The target is the DUF4116 domain-containing protein from Clostridioides, possibly a single domain of it.

Target sequence: MKYIKDQTEEMCLESIKQNPFTIYYVNEQLDEICREALRQNKNTIEYIKDKEKYLEEFDIKYLKKQGKVREVIAIKENEEWLFTVGCQFKMTKEKFIYRIHTDNGGFNLSLGINVHRKVYLNFLEQFD

Starting nanobody, numbered sequentially: EVQLVESGGGLVQAGGSLRLSCVASGINAPLKQMAWYRQPPGNERDWVATIIKSLIAYADSVKGRFTVSRDNAKNTLYLQMNSLEPEDTATYYCWDVKRTIWGQGTLVTVSS

All structures and binding outcomes here are computed, and only experiments could confirm them.

## Variant 1

Q: The binder's K98, in CDR3, forms a salt bridge with target E125 and a backbone hydrogen bond to target K118. Is the K98->H variant predicted to bind more strongly?

A: No, more weakly, and no reliable pose emerges. Histidine is shorter and mostly uncharged, so it probably cannot sustain the salt bridge. The starting sequence remains the working design.

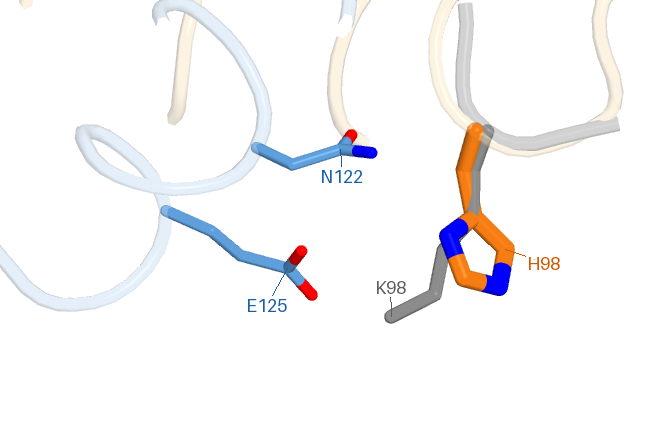
K98->H near target N122 and E125, with the old side chain gray, the new one orange and target residues blue. The close-ups each come from a single predicted structure, whose polar contacts are dashed; the text counts only contacts that most of the models share.

## Variant 2

Q: In CDR2, L55 rests against target K93 and E94, and A57 against target I97. Do L55->I and A57->R together improve, impair or maintain predicted binding?

A: They likely impair it greatly, leaving the pose uncertain. Arginine may be too large for alanine's space, though its effect is not isolated.

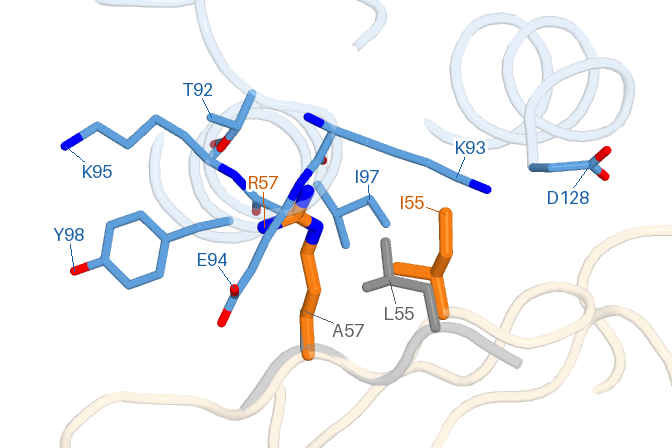
L55->I and A57->R overlaid on the earlier pose, near target K93, E94 and I97.

## Variant 3

Q: T50, in CDR2, touches target I97 and hydrogen-bonds to target H101. T100, in CDR3, hydrogen-bonds to target K118. What is the net effect of T50->Y with T100->W?

A: A predicted loss in binding, with no dependable pose. Either large ring could crowd the interface.

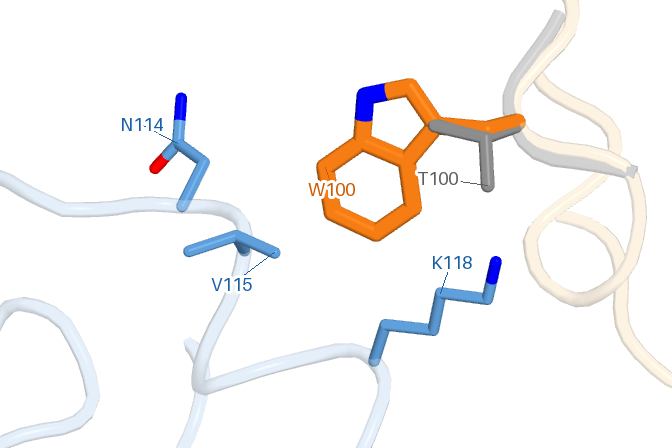
T100->W overlaid on the earlier pose, near target N114, V115 and K118.

## Variant 4

Q: How does T50->Y alone, replacing the threonine against target I97 and H101, affect the bound state?

A: It is predicted to be strongly destabilised, again without a clear pose. Tyrosine probably overfills this site. Why the loss was smaller with W100 present is unexplained.

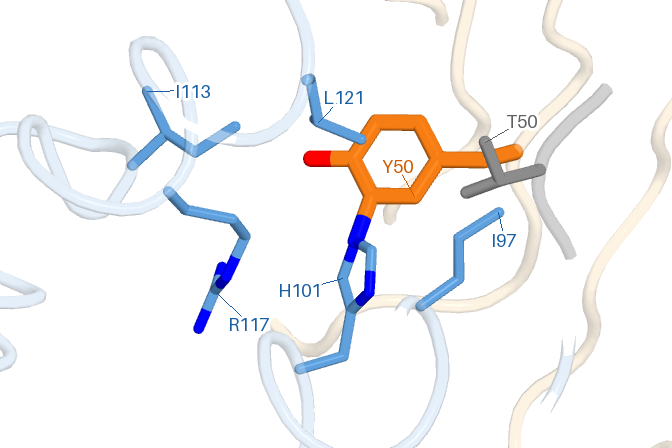
T50->Y near target I97, H101 and L121.

## Variant 5

Q: The binder's Y58, in CDR2, only grazes target Y98. True or false: Y58->F would outperform the working design.

A: False, the two are predicted to tie. Phenylalanine keeps the same faint contact, so the hydroxyl seems dispensable. The change is not kept.

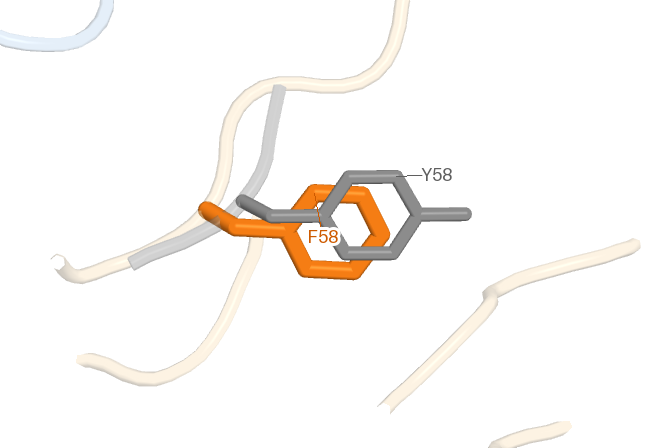
Y58->F, with no target residue close enough to draw.

## Variant 6

Q: Were the binder to carry Y58->Q at that same marginal contact with target Y98, how would it fare?

A: Likely far worse, and the model cannot place it confidently. Direct contacts do not explain this. Since phenylalanine is tolerated, the ring may support the binder's own structure.

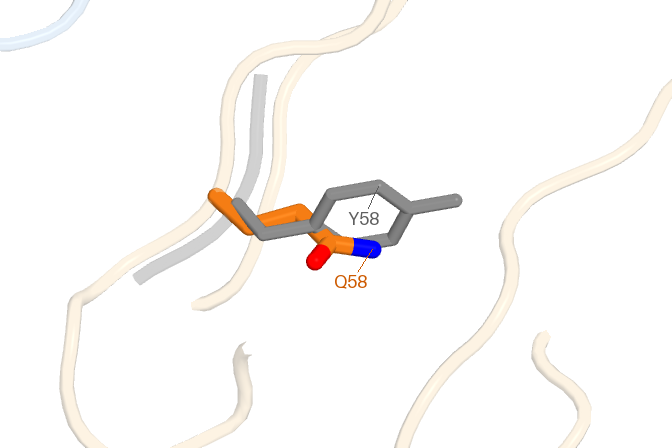
Y58->Q, with no target residue near enough to show.

## Variant 7

Q: In CDR2, I52 packs against target I97 and L124, L55 meets target K93 and E94, and I56 skims E94. T100 hydrogen-bonds to target K118. Do I52->K, L55->P, I56->L and T100->L make a stronger binder?

A: No, a much weaker one is predicted, with an unresolved pose. Charge in a hydrophobic site and proline's backbone constraint are both plausible causes.

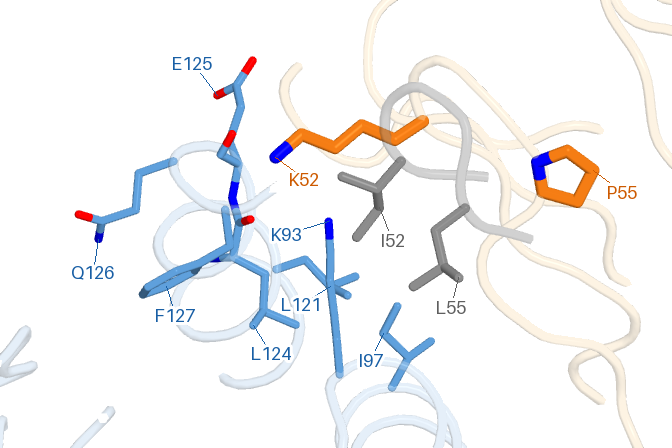
I52->K and L55->P overlaid on the earlier pose, near target K93, I97 and L124.

## Variant 8

Q: T50 sits against target I97 and H101, while K98 pairs with target E125. Estimate how T50->Q with K98->E affects binding.

A: They likely impair it severely, and no trustworthy pose results. Glutamate may repel E125 and glutamine may be too long, but their effects cannot be separated.

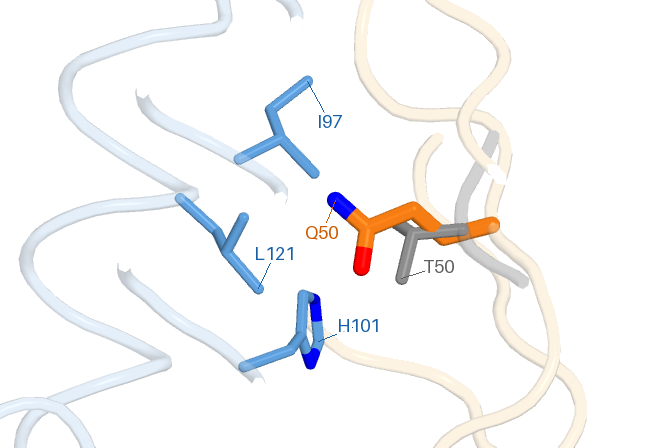
T50->Q overlaid on the earlier pose, near target I97, H101 and L121.

## Variant 9

Q: L55 contacts target K93 and E94, and V97, in CDR3, contacts target K118 and L121. What is the net effect of L55->I with V97->T?

A: A large predicted gain, making this the working design. I55 keeps leucine's partners, while T97 retains only L121. Binder Q33 and W47 gain hydrogen bonds to target N122 and H101, respectively, while binder Y37 and T100 lose theirs. The interface may settle differently, but the contacts do not explain so large a gain, and neither change can claim it alone.

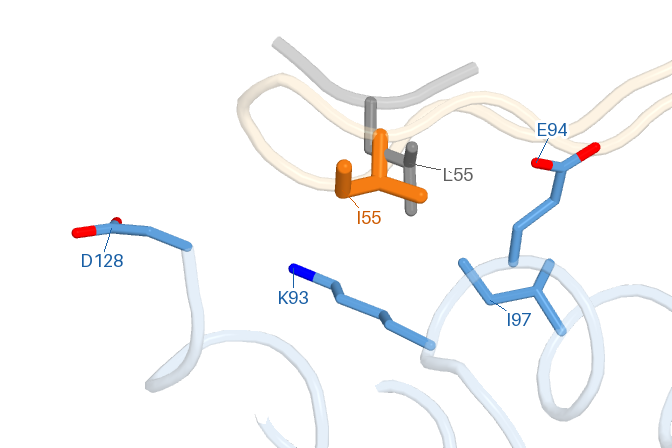
L55->I near target K93, E94 and I97.

## Variant 10

Q: I52 now nestles among target K93, I97, L121, L124 and E125. I55 touches target K93 and E94, I56 grazes E94, and A57 meets target I97 and Y98. How do I52->V, I55->A, I56->F and A57->L affect the bound state?

A: It is predicted to be greatly destabilised, with no convincing pose. Lost packing at 55 or added bulk at 56 and 57 could be responsible.

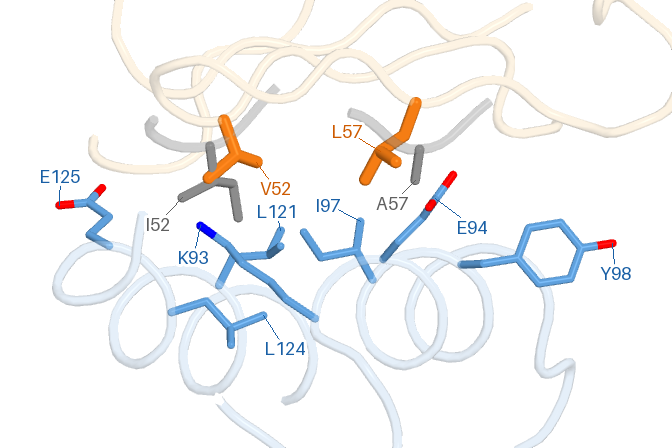
I52->V and A57->L near target I97, Y98 and L124.

## Variant 11

Q: K53, in CDR2, lies against target E125 and forms a salt bridge with target D128. True or false: K53->R would outperform the working design.

A: True, according to the prediction, and it is carried forward. Arginine hydrogen-bonds to the E125 backbone and packs against D128, without the salt bridge. Its broad guanidinium group may suit the backbone carbonyls at this helix end.

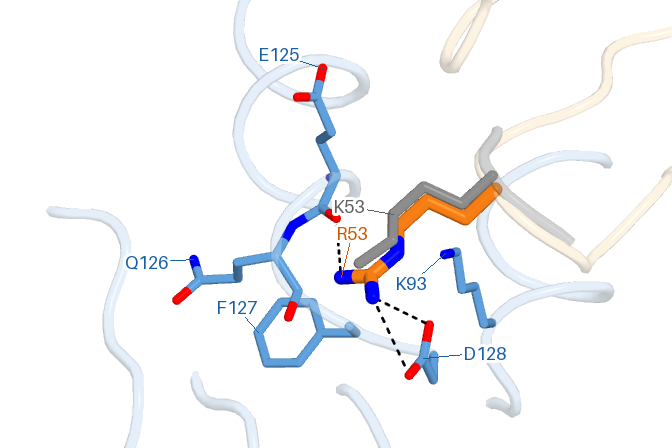
K53->R near target E125, Q126 and D128.

## Variant 12

Q: Q33, in CDR1, hydrogen-bonds to target N122 and E125. Were the binder to carry Q33->V, how would it fare?

A: Likely on par with the working design, which stays unchanged. Valine packs against target L121 and E125, and binder T97 regains target K118. Nonpolar contact apparently offsets the lost hydrogen bonds.

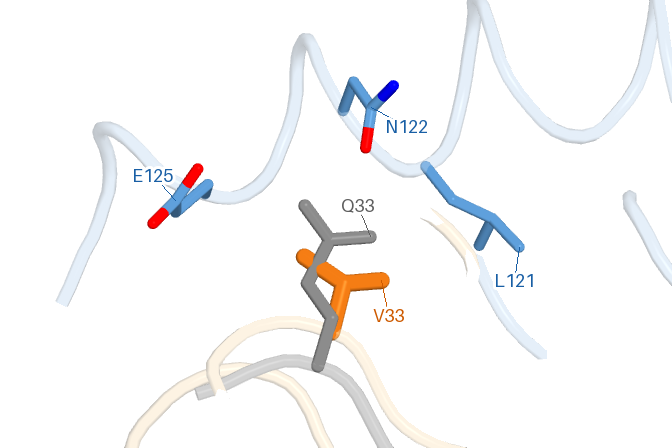
Q33->V near target L121, N122 and E125.

## Variant 13

Q: K98 still pairs with target E125 and bonds through its backbone to target K118. Is K98->D a stronger binder?

A: No, it is predicted to be far weaker and has no settled pose. Aspartate probably turns attraction to E125 into repulsion, consistent with the histidine and glutamate results.

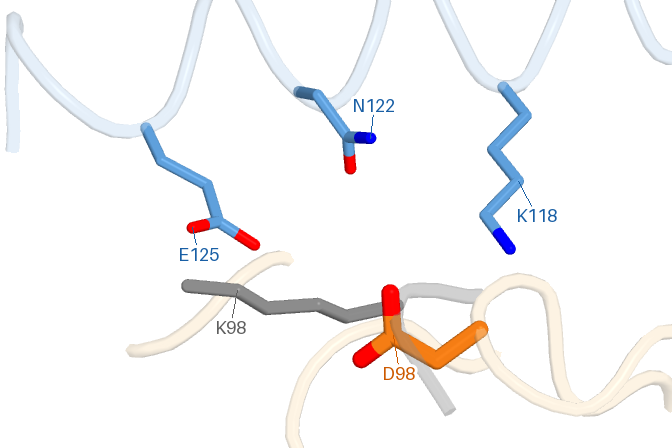
K98->D near target K118, N122 and E125.

## Variant 14

Q: In CDR1, K32 touches target E125 and Q33 bonds to target N122 and E125. I52 fills the site around target I97, L121 and L124, and I56 brushes target E94. Estimate how K32->N, Q33->V, I52->V and I56->V affect binding.

A: They likely improve it, and all join the working design. N32 hydrogen-bonds to E125, V33 packs against L121 and E125, and V56 stays peripheral. V52 releases L121, which binder T50 now reaches. Q33->V was neutral alone, so the gain probably involves the other changes.

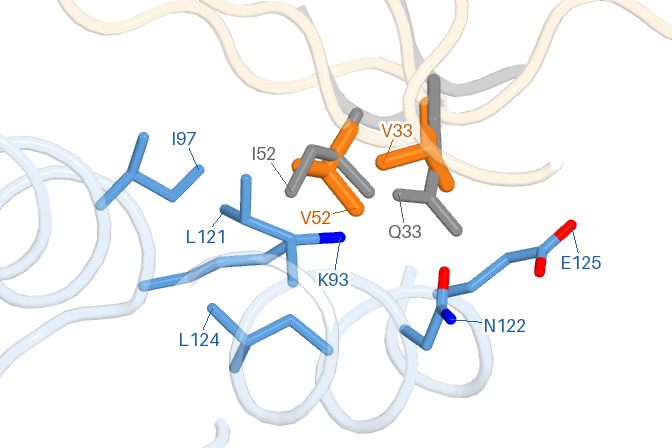
I52->V and Q33->V near target I97, L121, L124 and E125.

## Variant 15

Q: V52 packs against target K93, I97, L124 and E125, and A57 against target I97 and Y98. What is the net effect of V52->I with A57->T?

A: A predicted loss. I52 regains target L121 and T57 reaches target E94. Binder Y37 and T100 recover hydrogen bonds, but T50 loses L121, K63 its salt bridge to E94, and K98 its backbone bond to target K118. The extra bulk may shift the binder unfavorably.

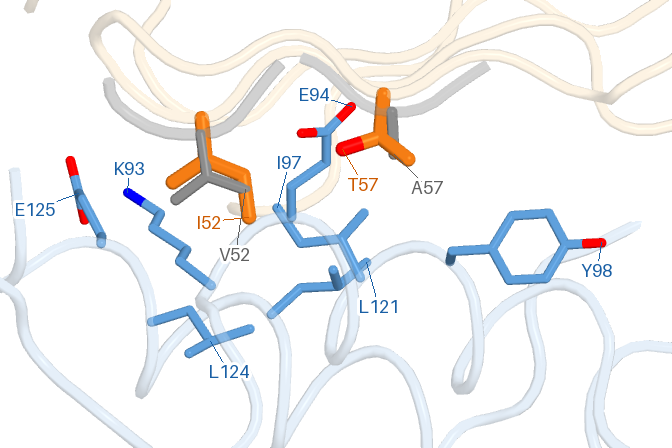
V52->I and A57->T near target E94, I97, Y98 and L121.

## Variant 16

Q: V52 also bonds through its backbone to target K93. How does V52->A affect the bound state?

A: It is predicted to be destabilised. Alanine scarcely reaches target K93 and I97, and binder T50, R53 and K98 also lose contacts. It is probably too small to fill the site.

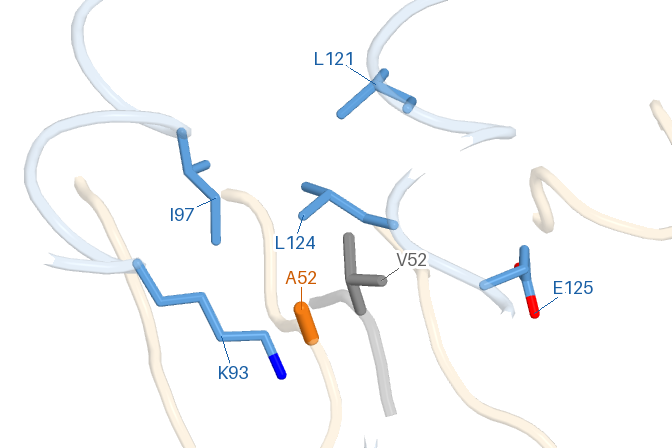
V52->A near target K93, I97 and L124.

## What the predictions favor

The best design is variant 14, predicted to bind far better than the start and with a confident pose. It carries K32->N, Q33->V, I52->V, K53->R, L55->I, I56->V and V97->T.

Final sequence: EVQLVESGGGLVQAGGSLRLSCVASGINAPLNVMAWYRQPPGNERDWVATIVRSIVAYADSVKGRFTVSRDNAKNTLYLQMNSLEPEDTATYYCWDTKRTIWGQGTLVTVSS

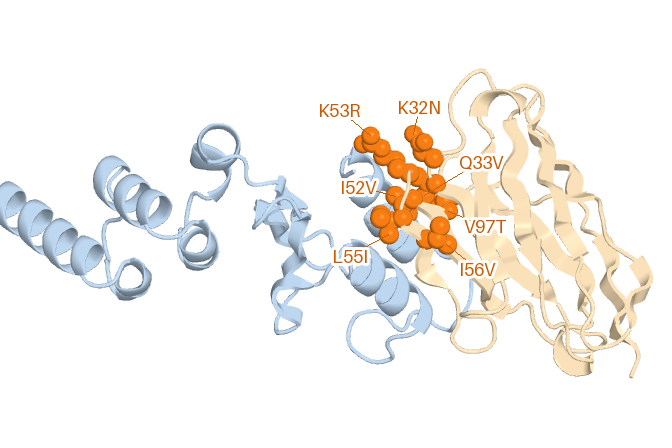
The final complex, with the target pale blue, the binder pale orange and changed side chains as orange spheres.

The predictions favor compact side chains against the target's helical patch of I97, L121 and L124: threonine at binder position 50, valine at 52 and alanine at 57. Isoleucine at 55 and threonine at 97 are supported as a pair. Around target E125, they favor lysine at 98, arginine at 53 and, less certainly, asparagine at 32, while 33 accepts glutamine or valine.

Position 58 appears to need an aromatic ring. Binder W47 covers target Y98, H101 and T102, D60 bonds to Y98, K63 pairs with target E94, and Y37, W95 and W102 meet target I113, though none of these was varied.

The predictions argue against acidic residues or histidine at 98, tyrosine at 50, alanine at 52 and glutamine at 58. Larger residues at 57 also look risky, although they were tested only alongside other changes.